User: A tyrosine on one of the target's strands is the landmark of this site. The target is an NfeD-like C-terminal domain-containing protein from an Acidobacteriota bacterium, possibly just one domain of it, and the binder is a nanobody.

Target: MTTTKEIVPLHGTLRGEGRQRTCSVQATRSSMYEDESTVPVATAYSRCDIVDGDDFPEGDYELEFDGKKVLLTKKGGRYLIRE

Starting nanobody: QVQLVESGGGLVQPGGSLRLSCAASGSISLRSQTGWYRQAPGKQRELVAHIDFLGSTNYADSVKGRFTISRDNAKNTVYLQMNSLKPEDTAVYYCNEVRFRNFDEDSDDFTLTESWGQGTQVTVSS

Computed backbone of the complex, before any changes:
């Protein structure tokens, strides 16, 4: 099994901790391959980084784009995907 | 625990079309992917297509241009539109969900969990 990662850039509205702002987002798409395959056996998003979100306080956030919502927690200076 | 229910299989002549449905009872996640696999008698199960939360798709070479995977978020349902069907497409088609999990918040390591449907038969015969 080989894993590759690529950055999928997008823009979304980040809401939380009394703030709301359109942000630049980098979603990391992880793809898993069996040996020598050119078609991944699994693809999903492993990280969601808010590029211009360093000034937001620690806490819980909702990221909205294209009618979709992703729940995030800022902890230790990073945005983590909540389940 | 996600329950997956397939429907839409049947008997069709070569050149015909079918649409398979996979209805899910679980949550939609950025860390999950839904896909279709198929298994013909005497053959190994093979990937047909998958789609992730952001709509990125992949197809097996044998179905590219003939099959289209799509998602209806309002119905929590993934579809496989199968056009220009051939006898070699005859198989039991399975829906699955793969979820990437990260158990260490400071690590990029992932484990996978999989859920499978019961399968639906597609037969392409004149």
């Amino acid at each position: 099994m080989t894993t590759t990662k690529e950055i999928v850039p997008l823009h979304g509205t980040l809401r939380g901790e009394g703030r709301q702002r359109t942000c630049s987002v980098q979603a990391t798409r992880s793809s898993m391959y069996e040996d020598e395959s050119t078609v991944p056996v699994a693809t999903a998003y492993s990280r969601c980084d808010i590029v211009d979100g360093d000034d937001f306080p620690e806490g819980d956030y909702e990221l909205e784009f294209d009618g979709k919502k992703v729940l995030l927690t800022k902890k230790g200076g990073r945005y983590l995907i909540r389940e | 625990q996600v329950q997956l229910v397939e429907s839409g299989g049947g008997l069709v002549q070569p050149g015909g079309s079918l649409r398979l449905s996979c209805a899910a009872s679980g949550s939609i996640s950025l860390r999950s992917q839904t896909g279709w696999y198929r298994q013909a008698p005497g053959k190994q199960r093979e990937l047909v297509a998958h789609i992730d939360f952001l709509g990125s798709t992949n197809y097996a070479d044998s179905v590219k241009g003939r099959f289209t995977i799509s998602r209806d978020n309002a119905k929590n349902t993934v579809y496989l539109q199968m056009n220009s069907l051939k006898p070699e497409d005859t198989a039991v088609y399975y829906c699955n969900e793969v979820r990437f999990r990260n158990f260490d918040e400071d690590s990029d390591d992932f484990t996978l969990t999989e859920s499978w449907g019961q399968g639906t038969q597609v037969t392409v015969s004149s």

How do they meet?

Model: All structures and outcomes here are computed, not measured. Numbering runs sequentially along each chain, with no antibody scheme. The tyrosine is target Y45, contacted by the binder's CDR1 and CDR2, while CDR3 reaches target M32, K5 and R78. Each variant is compared with the incumbent, the best design so far.

User: Can I order L30Q, in CDR1, without worrying about losing binding?

Model: No, predicted binding drops. Binder L30 lies against target Y45, V70 and I81 and makes a backbone hydrogen bond with Y45. With glutamine, no reliable pose emerges. A polar amide probably suits this greasy patch poorly.

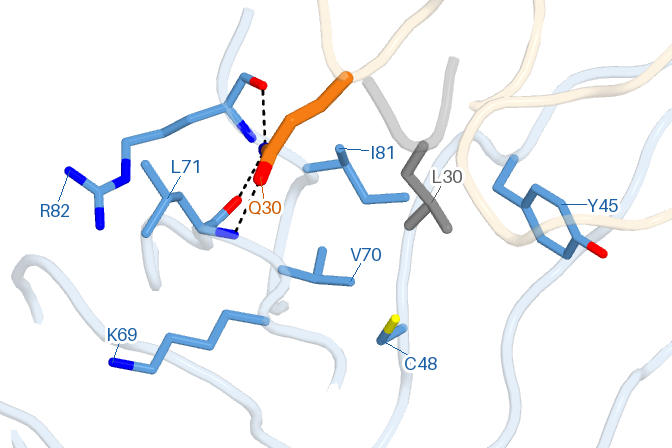
L30Q near target Y45, V70 and I81, with the old side chain gray, the new one orange and target residues blue. Here and below, any dashes link polar atoms that lie close in one sampled model; the description keeps to bonds found in a majority of the models.

User: Does L54F, in CDR2, improve complementarity?

Model: No, modelled binding worsens. Binder L54 nestles against target Y45 and F65, whereas the variant's placement is uncertain. Phenylalanine is also hydrophobic, so size or shape is the likelier problem.

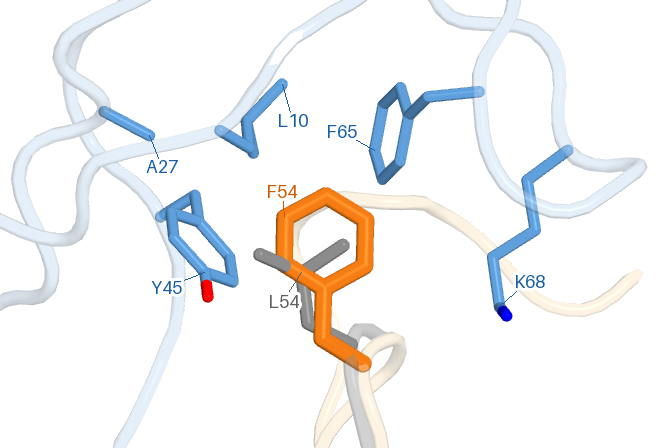
L54F near target L10, Y45 and F65.

User: Could D52G, in CDR2, give a tighter hold?

Model: No, a far looser hold is predicted. Binder D52 rests against target T43 and Y45 and hydrogen-bonds to Y45. Glycine has no side chain to do either, which may be why the variant finds no dependable pose.

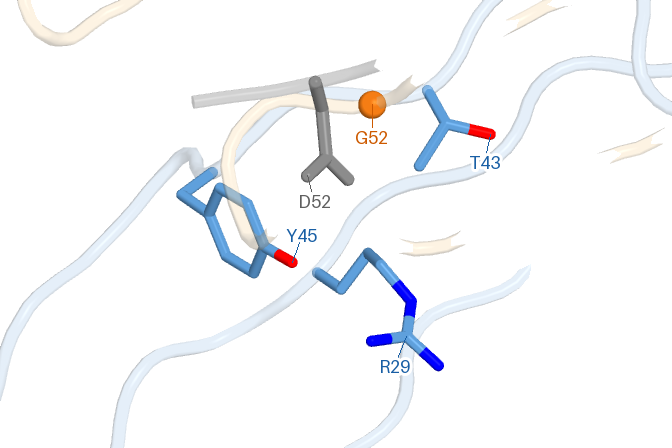
D52G laid onto the earlier pose, near target T43 and Y45.

User: Can I safely order L54W with the CDR3 mutation F100D?

Model: No, expect a large drop in binding. Tryptophan adds bulk beside target Y45 and F65, and aspartate puts a charge where binder F100 covers target M32, A42, T43 and A44. The complex becomes uncertain, and either mutation could be responsible.

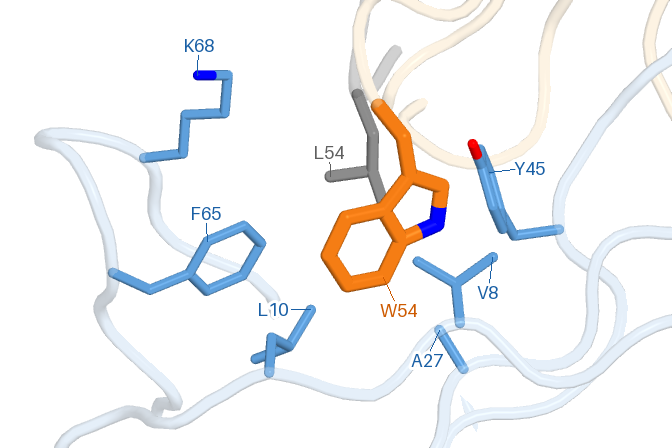
L54W laid onto the earlier pose, near target L10, Y45 and F65.

User: Does D52K make a better fit?

Model: No, computed binding is far worse, with no trustworthy pose. Lysine is longer, positive and unable to accept a hydrogen bond from target Y45. Together with glycine, this suggests that the short, accepting aspartate matters.

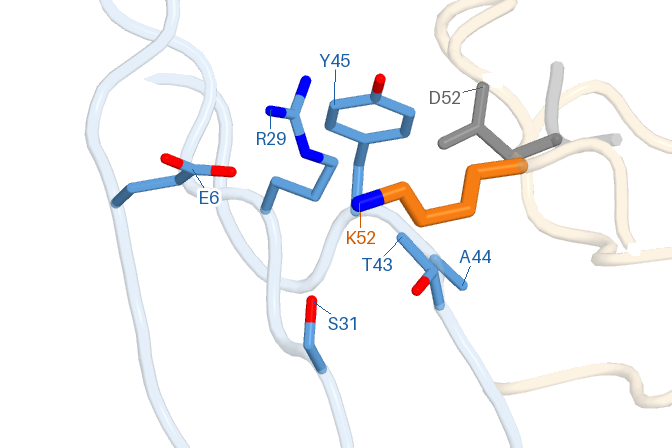
D52K laid onto the earlier pose, near target R29, T43 and Y45.

User: Could R101S, in CDR3, tighten the hold?

Model: No, the predicted hold stays similar. Neither arginine nor serine touches the target consistently. Binder Q33 gains a hydrogen bond to the backbone of target V41, but the starting design remains the incumbent.

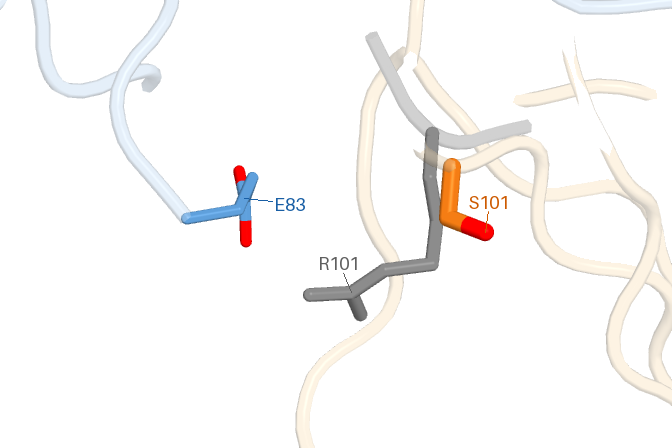
R101S near target E83.

User: Can I order S56Y, in CDR2, without losing binding?

Model: Yes, binding is predicted to improve. Serine touches only target R29, while tyrosine keeps that contact and reaches T43. The ring plausibly covers more surface, and aromatic faces pair well with arginine. S56Y joins the incumbent.

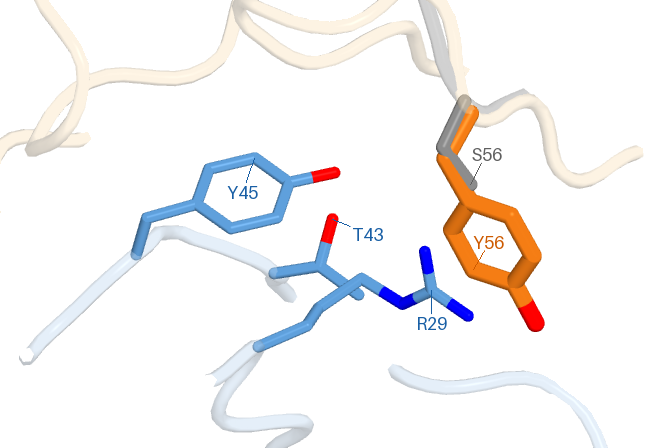
S56Y near target R29, T43 and Y45.

User: Does F100V improve complementarity?

Model: No, modelled binding worsens. In the incumbent, binder F100 covers target A42, T43 and A44, whereas valine touches M32 and A44. Binder S29 and Q33 gain hydrogen bonds, but these apparently fail to compensate for a side chain that may be too short.

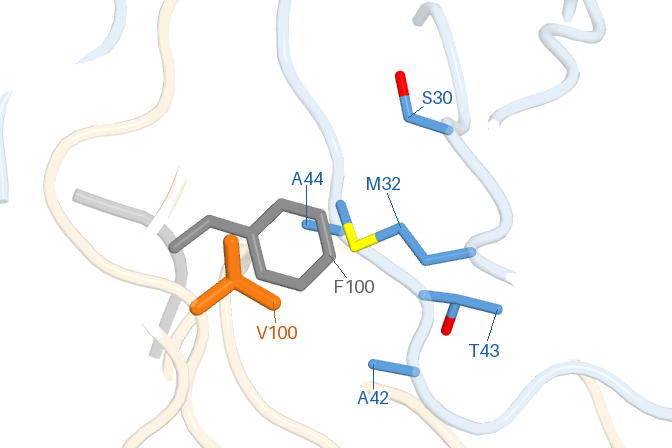
F100V near target M32, A42, T43 and A44.

User: Could R31I in CDR1 plus F53E in CDR2 strengthen the grip?

Model: No, the predicted grip is far looser, and the pose is unresolved. Binder R31 only grazes target A44, Y45, S46 and I81, while F53 leans on K68 and V70. Replacing that ring with a charge could be costly, but neither mutation is isolated.

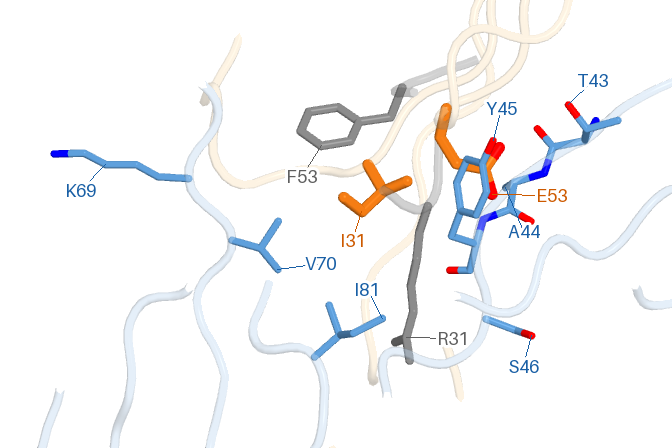
R31I and F53E laid onto the earlier pose, near target Y45, S46, V70 and I81.

User: Is binding safe if I order E105V with L112V, both in CDR3?

Model: No, computed binding drops. At binder position 105, valine settles against target R47 and L80, which glutamate only brushes. At 112, it loses leucine's contact with target M32. That loss, or removing an acid near target R47 and R78, could outweigh the new packing.

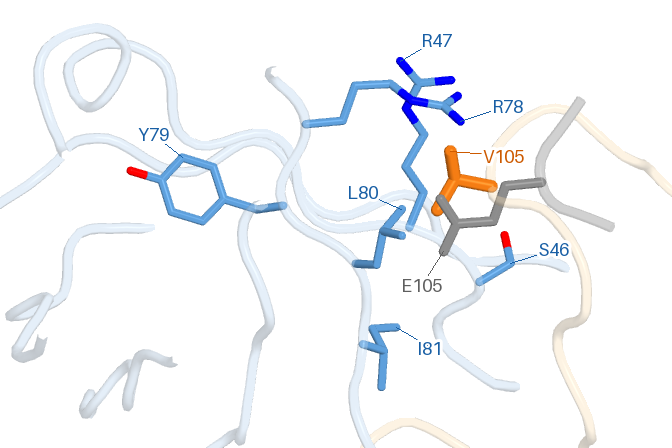
E105V near target R47, R78 and L80.

User: Does L30F with F100L improve the fit?

Model: Yes, predicted binding improves. Binder F30 keeps leucine's contacts and backbone hydrogen bond, and extends to target A27, R47 and C48. L100 trades target A42 and T43 for M32 and S46 while keeping A44, and binder R99 gains a salt bridge with target E83. Fuller packing at 30 is an appealing explanation, but the credit belongs to the pair, and both enter the incumbent.

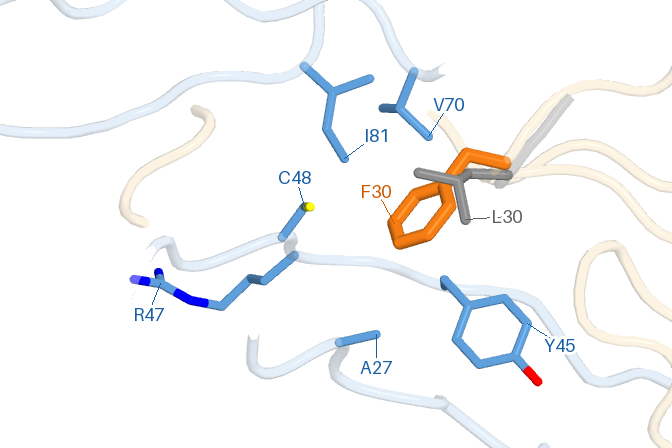
L30F near target A27, Y45, R47, C48, V70 and I81.

User: Could R101V give a tighter hold?

Model: Yes, a tighter hold is predicted, though neither residue has a lasting target contact. Elsewhere, binder R31 gains a hydrogen bond to the backbone of target S46, V98 meets A42 and F103 meets S46, while binder F110 leaves target T3. Serine here is neutral in the earlier design, so removing the charge seems insufficient; branched valine may favor a useful loop shape. R101V is carried forward.

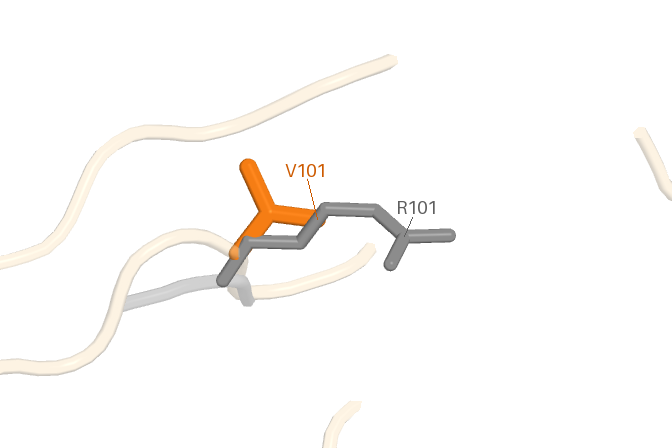
R101V, with no target residue close enough to be drawn.

User: Can I order the CDR1 mutation S29K with F53Q and keep binding?

Model: No, expect much weaker binding. Binder position 29 has no stable contact either way. F53 lies against target Y45, K68 and V70, but the variant adopts a different pose, with Q53 touching target L71 and hydrogen-bonding to the R82 backbone. The ring may help hold the original orientation, although S29K could contribute to the shift.

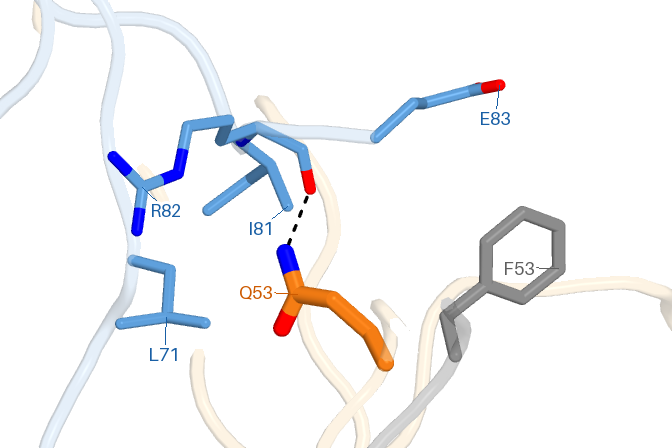
F53Q with the old binder laid onto the new pose, near target L71, I81 and R82.

User: Does D52Y with D108Y, in CDR3, improve complementarity?

Model: No, modelled binding is far worse, and no convincing pose appears. Binder D52 hydrogen-bonds to target T43 and Y45, and D108 forms salt bridges with target K5 and R47. Tyrosines remove both charges and add bulk. Since other replacements at 52 do great harm alone, this says little about 108.

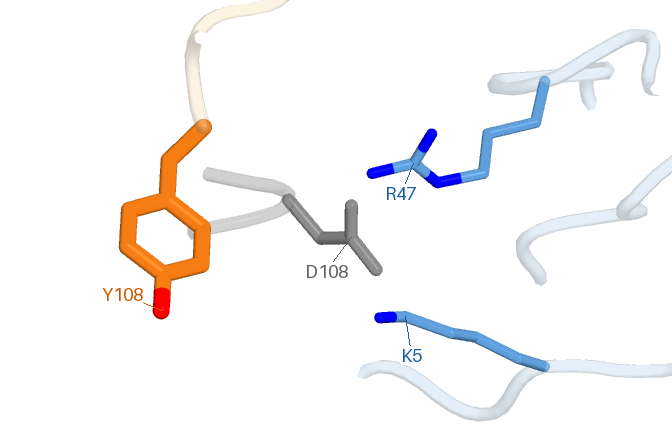
D108Y laid onto the earlier pose, near target K5 and R47.

User: Could F30Y with L54F tighten the hold?

Model: No, the computed hold is far looser. Binder Y30 loses phenylalanine's packing and backbone bond to target Y45, and merely skims R82 and E83. F54 keeps target L10, Y45 and F65 and adds V70, but binder F53 loses Y45, and R31 loses S46 and I81. The hydroxyl may be unwelcome in the greasy patch, though L54F also hurts alone in the starting design.

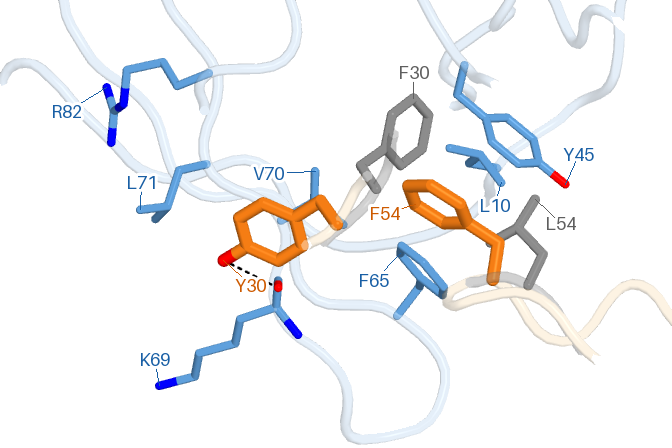
F30Y and L54F near target L10, Y45, F65, V70 and R82.

User: Can I order Y56F with N58R, both in CDR2, without losing binding?

Model: No, a large drop is predicted. Binder F56 keeps target R29 but loses T43, and D52 loses its hydrogen bond to T43. Binder R58 touches target P40, as asparagine does. The tyrosine hydroxyl may support the arrangement around T43, or the added charge may disturb it; this variant cannot separate the two.

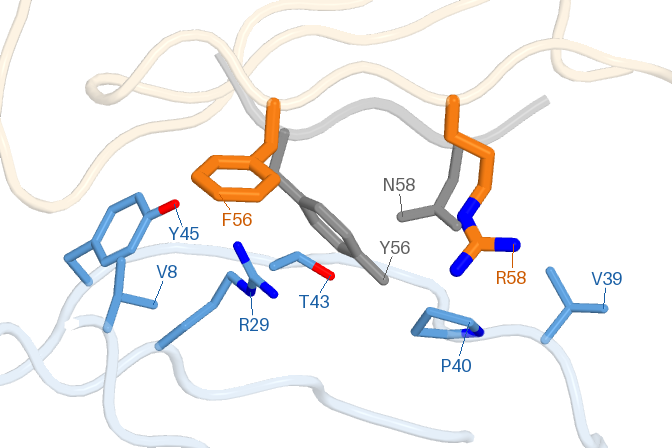
Y56F and N58R near target R29, P40 and T43.

User: Which design is best overall?

Model: The incumbent carrying L30F, S56Y, F100L and R101V. Its predicted binding is far better than the start's, and its interface is modelled with confidence.

Final nanobody: QVQLVESGGGLVQPGGSLRLSCAASGSISFRSQTGWYRQAPGKQRELVAHIDFLGYTNYADSVKGRFTISRDNAKNTVYLQMNSLKPEDTAVYYCNEVRLVNFDEDSDDFTLTESWGQGTQVTVSS

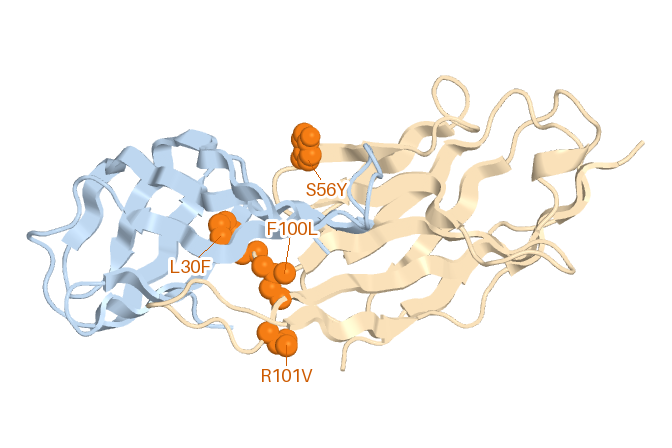
The final complex, with the target pale blue, the binder pale orange and side chains that differ from the start as orange spheres.

User: What does this target want from a binder?

Model: The predictions favor surrounding target Y45 with well-fitted hydrophobic side chains and a short hydrogen-bond acceptor. That means binder F30 in the patch with target V70 and I81, F53 against K68 and V70, L54 beside L10 and F65, and D52 bonding to T43 and Y45. Nearby, they favor binder Y56 across target R29 and T43.

In CDR3, the favored design has L100 over target A44 and S46, L112 against M32, and valine at 101, which seems to act indirectly. Its acidic E105, D106 and D108 pair with the target's basic K5, R47 and R78, though no variant tests those charges individually.

The predictions argue against replacing binder D52, putting glutamine at 30, enlarging 54 to an aromatic, or shrinking 100 to valine. With less certainty, since these mutations come in pairs, they also discourage tyrosine at 30, polar residues at 53, a charge at 100, and combining Y56F with N58R.